A binder for this site has to cover exposed aromatic rings while also accommodating the charged side chains and backbone groups around them, which give up water when buried. The target is a carboxypeptidase-like regulatory domain-containing protein from Dyadobacter, and the binder is a helical miniprotein of 77 residues. All structures here come from models, and their effects on binding are computed, not measured.

Target sequence: MHLLTIIHLQSCFLKQDRTTTVYGTITDQNGEPVDSILVTAQGSKHVKYEIFDEAFTDETGHYELVADVPRQAHSVNVVIPFSLNKNPKFGKHFKDYLVFKNEIRTLNCCNLDIGGKTRYDFQLIAK

Starting binder: MSEEDRKIYQKWAVRELAQQLRLIMPDPEEAQRMADQAAQILAEAKTPEERYQRMLALFKKYGLEELFEEYEEAFVN

## Round 1: Leu64

Binder Leu64, in helix 4, grazes the target's Val47. Should valine in its place be avoided? Not necessarily: predicted binding is about the same. Valine makes no steady contact, so that light touch seems dispensable. The starting design remains the running best.

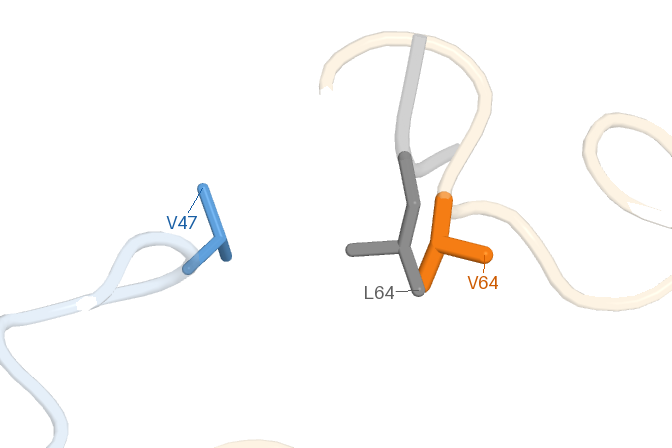
Valine replaces Leu64 near target Val47, with the old side chain gray, the new one orange and target residues blue. Only one of the repeated predictions is pictured each time, with dashes for its possible hydrogen bonds; the text counts only contacts that most of the models share.

## Round 2: Leu64

Is the binder improved by alanine in place of the same Val47-grazing leucine? It appears not; predicted binding worsens, and no reliable pose emerges. Since valine is tolerated, some bulk here may support the binder's own fold.

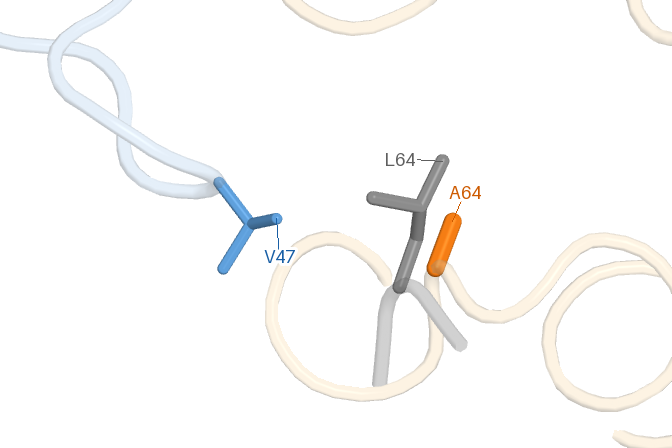
Alanine replaces Leu64 near target Val47.

## Round 3: Leu67

Binder Leu67, also in helix 4, rests against target Tyr49. What would you expect alanine here to do to binding? Probably weaken it. The model cannot place this variant confidently, perhaps because a methyl group covers too little of the ring.

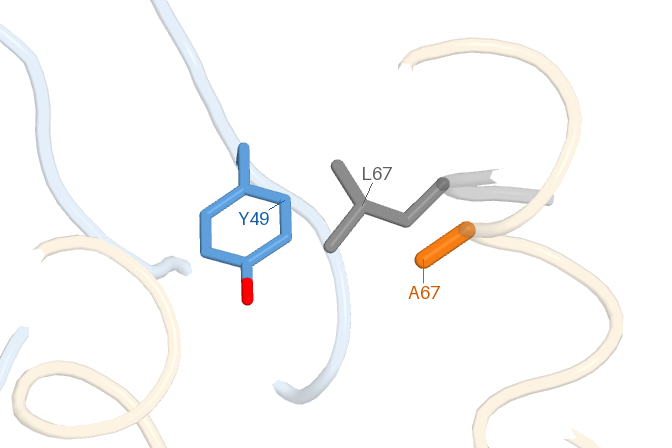
Alanine replaces Leu67 near target Tyr49.

## Round 4: Tyr9

In helix 1, binder Tyr9 leans on target Phe82. Does glutamate in its place outperform the running best? No, it is predicted to underperform, and its pose is uncertain. A charge is likely a poor partner for that nonpolar ring.

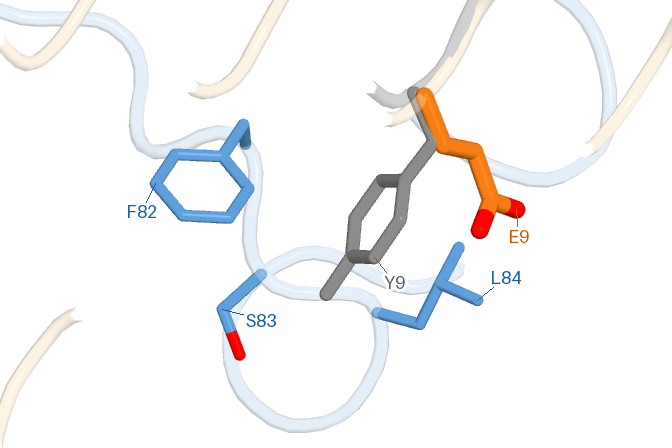
Glutamate replaces Tyr9 near target Phe82, Ser83 and Leu84, overlaid on the earlier pose.

## Round 5: Trp12, Ala13 and Arg15

Tyrosines replace binder Trp12 and Ala13, and tryptophan replaces Arg15. On the target, Trp12 touches Phe82, Phe90, Gly91, Phe94 and Lys95, Ala13 touches Phe82, and Arg15 forms a salt bridge with Asp96. Tighter, looser or the same? Looser, by prediction, with no dependable pose. Crowding or the missing charge could be responsible, but the mutations cannot be separated.

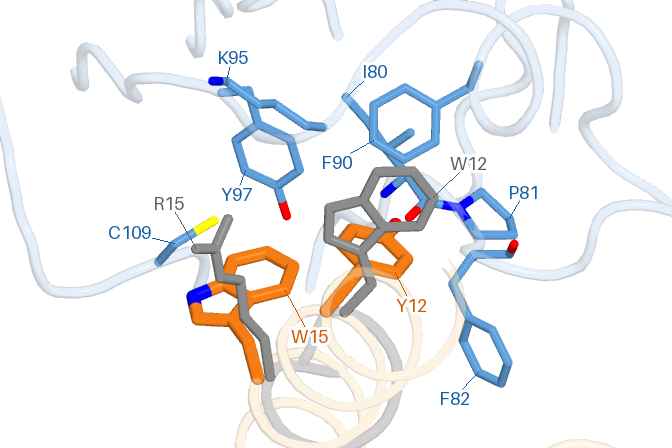
Tyrosine replaces Trp12 and tryptophan replaces Arg15 near target Phe82, Phe90, Lys95 and Tyr97, overlaid on the earlier pose.

## Round 6: Trp12

Besides its broad packing, binder Trp12 hydrogen-bonds to the backbone of target Lys95. Should leucine in its place be avoided? No, it boosts predicted binding greatly and joins the running best.

Leucine touches only Phe90 and Lys95. However, binder Arg15 now packs against target Tyr97 and hydrogen-bonds to its backbone, while binder Gln19 bonds to the backbone of target Val78. The smaller side chain may let helix 1 settle more favorably.

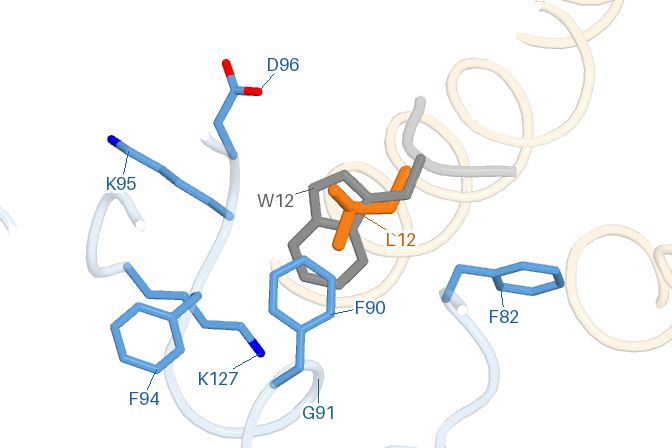
Leucine replaces Trp12 near target Phe82, Phe90, Phe94 and Lys95.

## Round 7: Leu12, Arg15 and Glu16

Binder Leu12 touches target Phe90 and Lys95, Arg15 holds Asp96 and Tyr97, and Glu16 meets Val79 and Phe82, hydrogen-bonding to the latter's backbone. Is the binder improved by phenylalanine, lysine and aspartate, respectively? It appears not; predicted binding falls sharply.

Phenylalanine touches more of the target, but lysine keeps only the salt bridge and aspartate merely brushes Gln42. The lost backbone bonds may matter, though no single mutation can be blamed.

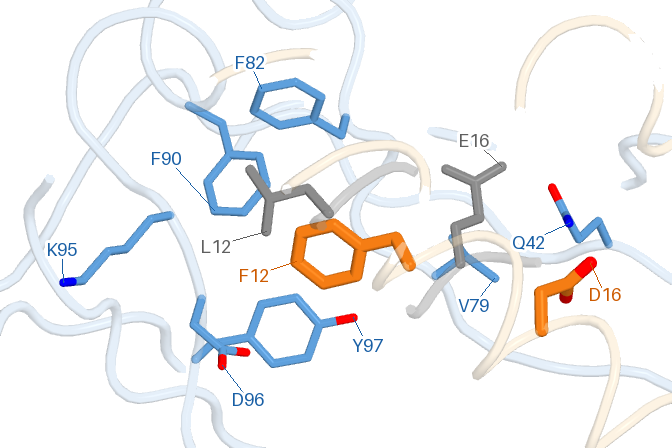
Phenylalanine replaces Leu12 and aspartate replaces Glu16 near target Val79, Phe82, Phe90 and Tyr97.

## Round 8: Tyr71

Binder Tyr71 meets target Phe82 from helix 4. What should tryptophan here do to binding? Probably weaken it. The larger ring still reaches Phe82, but may displace its neighbors: binder Leu67 and Glu70 stop packing against target Tyr49, and Gln19 loses its bond to Val78.

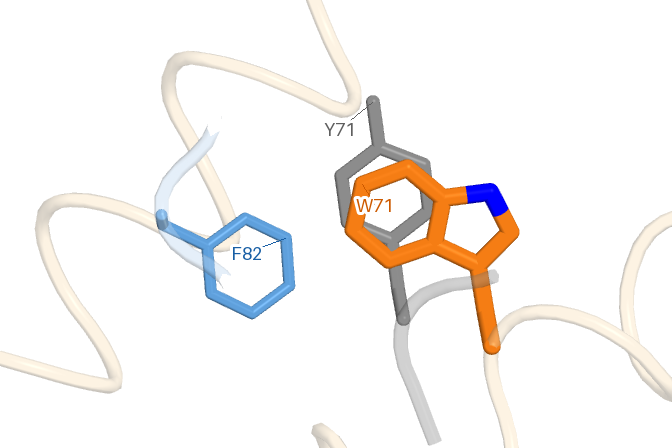
Tryptophan replaces Tyr71 beside target Phe82.

## Round 9: Gln20

Binder Gln20, in helix 1, skims target Gln42, Tyr49 and Val79. Does histidine in its place beat the running best? No, it falls short in the prediction. Its ring packs against Tyr49, but binder Gln19 loses the Val78 backbone bond, which may outweigh the gain.

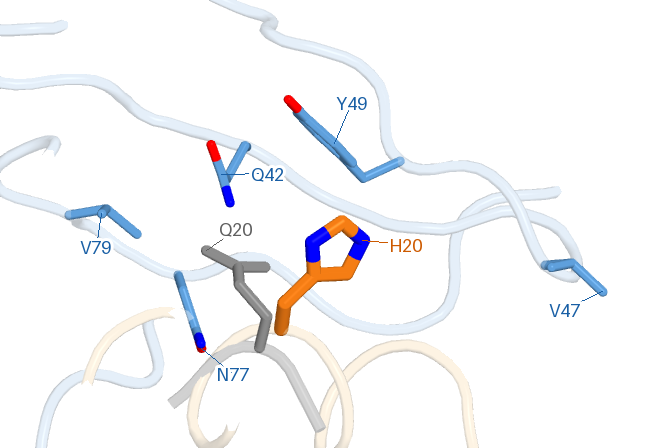
Histidine replaces Gln20 near target Gln42, Tyr49 and Val79.

## Round 10: Tyr9

Binder Tyr9 now contacts both Phe82 and Leu84 on the target. With leucine in its place, is binding tighter, looser or the same? Tighter, the model predicts, and Leu9 is carried forward. Its partners are unchanged, so contacts alone do not explain the gain. A compact, wholly nonpolar side chain may simply fit better.

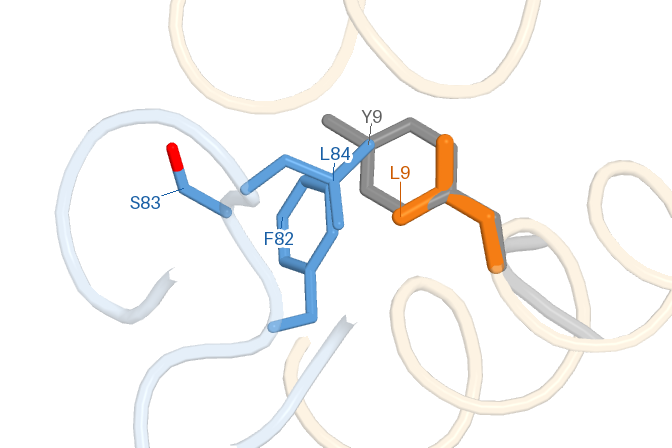
Leucine replaces Tyr9 near target Phe82 and Leu84.

## Round 11: Glu70

Binder Glu70, in helix 4, lightly touches target Tyr49, Phe82 and Lys86. Should proline here be avoided? Yes, predicted binding drops. Proline only grazes Phe82, and the salt bridge from binder Glu66 to target Lys48 disappears. Lacking a backbone NH, proline may distort the helix.

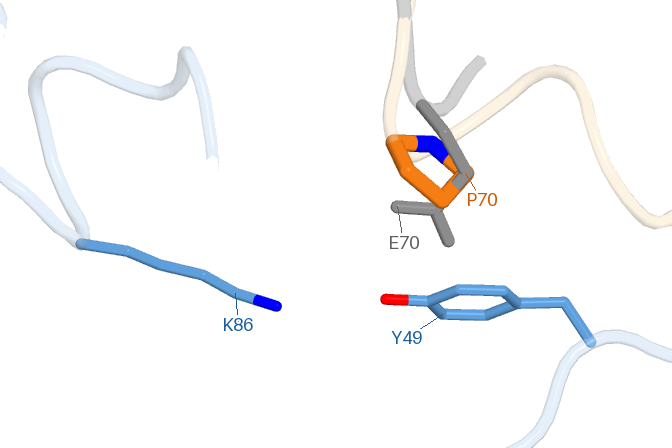
Proline replaces Glu70 near target Tyr49 and Lys86.

## Round 12: Leu9

Binder Leu9 lies against target Phe82 and Leu84. Is the binder improved by its isomer, isoleucine? It appears not; predicted binding is far worse. Both contacts survive, and binder Lys11 even gains a salt bridge to target Asp96, so contacts offer no explanation. Isoleucine branches nearer the backbone, which may suit the helix less well.

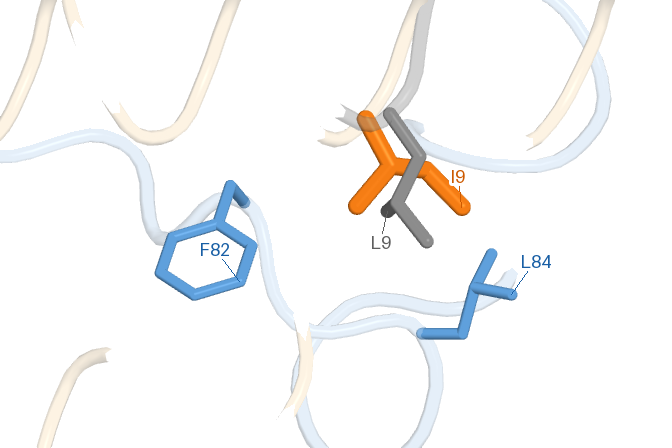
Isoleucine replaces Leu9 near target Phe82 and Leu84.

## Round 13: Gln20, Arg22 and Ala39

Histidine replaces binder Gln20, glutamine replaces Arg22, and lysine replaces Ala39 in helix 2. Gln20 brushes target Gln42, Tyr49, Asn77 and Val79, while the other two make no steady contact. What would you expect of binding? It probably strengthens, and all three mutations enter the running best.

His20 packs against Tyr49, while Gln22 and Lys39 stay off the interface. Histidine alone fared worse in round 9, before Leu9 arrived, so the gain may depend on the combination or the changed background.

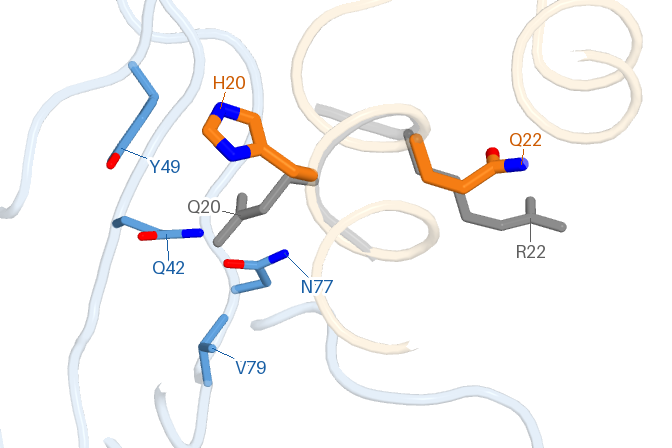
Histidine replaces Gln20 and glutamine replaces Arg22, shown with target Gln42, Tyr49, Asn77 and Val79.

## Round 14: Leu23

Binder Leu23, in helix 1, nestles against the target strands at Gln42 to Ser44 and Ser75 to Asn77. Does glutamate here outperform the running best? No, it is predicted to do much worse, and the model finds no convincing pose. Burying a charge in this snug spot is probably costly.

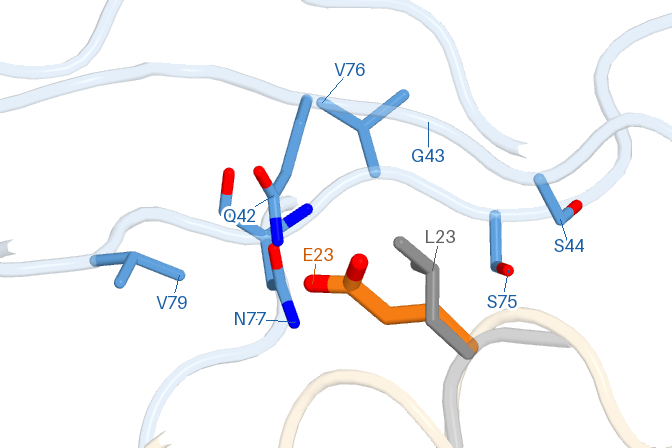
Glutamate replaces Leu23 near target Gln42, Ser44, Ser75 and Asn77, overlaid on the earlier pose.

## Round 15: Ala13

Binder Ala13 sits against target Phe82. Does phenylalanine in its place make binding tighter, looser or the same? Much looser, by prediction. The new ring hardly meets Phe82, and the binder loses contacts from Leu9 to Leu84, Leu12 to Lys95, and Arg15 to the Tyr97 backbone. There seems to be too little room.

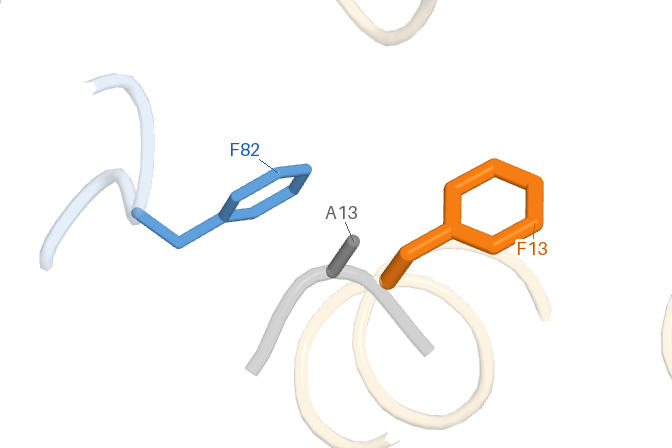
Phenylalanine replaces Ala13 beside target Phe82.

## Round 16: Glu16, Ile24 and Glu73

Aspartate replaces binder Glu16, and alanines replace Ile24 and Glu73. On the target, Glu16 engages Val79 and the Phe82 backbone, Ile24 touches Val47, and Glu73 hydrogen-bonds to Ser83 and the Leu84 backbone. Should this set be avoided? Yes, predicted binding drops steeply.

Asp16 touches Phe82 without the hydrogen bond, Ala24 only skims the target, and Ala73 loses contact. Each side chain may be too short, though their separate costs are unknown.

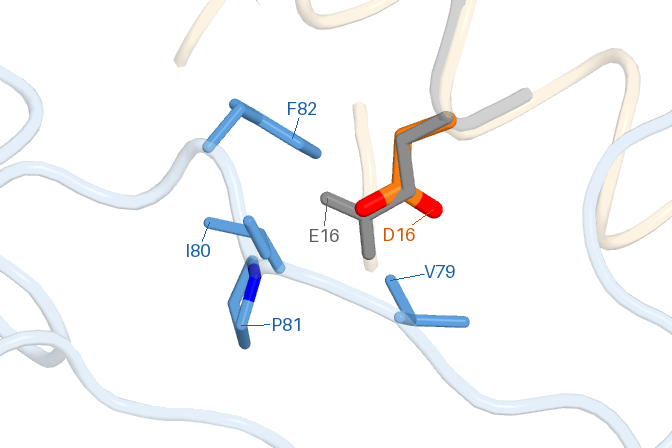
Aspartate replaces Glu16 near target Val79 and Phe82.

## Round 17: Ala74

Binder Ala74, in helix 4, also touches target Phe82. Is the binder improved by valine here? It appears not; predicted binding barely changes, and alanine stays. Valine keeps the contact, and gains elsewhere may offset the loss of binder Glu73's hold on target Ser83.

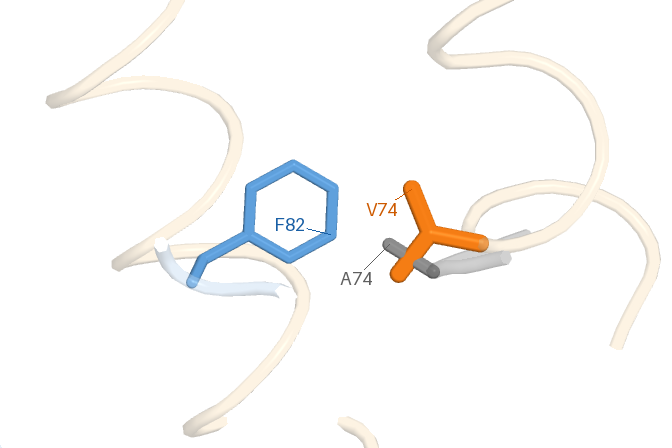
Valine replaces Ala74 beside target Phe82.

## What the target wants

The best design overall comes from round 13. It carries Leu9, Leu12, His20, Gln22 and Lys39, has a confidently modelled interface, and is predicted to bind far better than the start.

Final binder: MSEEDRKILQKLAVRELAQHLQLIMPDPEEAQRMADQAKQILAEAKTPEERYQRMLALFKKYGLEELFEEYEEAFVN

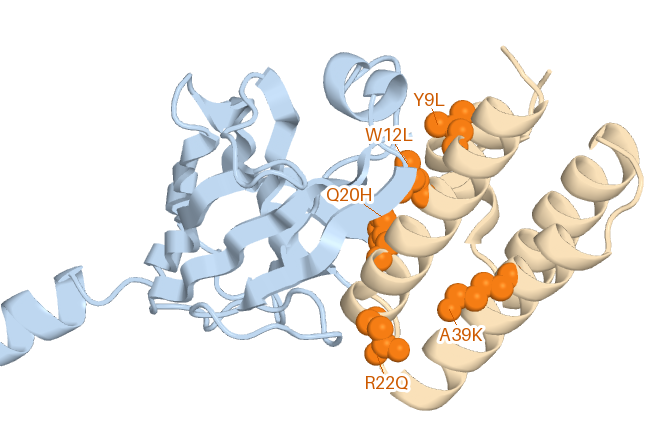
The final complex, with the target pale blue, the binder pale orange and side chains that differ from the start as orange spheres.

The predictions favor closely fitted nonpolar side chains. Target Phe82 is the hub, surrounded by binder Leu9, Ala13, Glu16, Tyr71 and Ala74. Leucine is preferred at binder position 12 against Phe90 and Lys95, at 23 against the strands, and at 67 against Tyr49. Position 64 accepts leucine or valine.

The favored designs also keep long polar side chains that reach the target's backbone: Arg15 to Tyr97, Glu16 to Phe82, Gln19 to Val78 and Glu73 to Leu84, although none is tested alone. Binder Asp5 and Arg15 add salt bridges to target Lys127 and Asp96.

The predictions disfavor glutamate at binder positions 9 and 23, isoleucine at 9, alanine at 64 and 67, and proline at 70. They also discourage tryptophan at 12 and 71 and phenylalanine at 13, suggesting that fit matters more here than sheer size.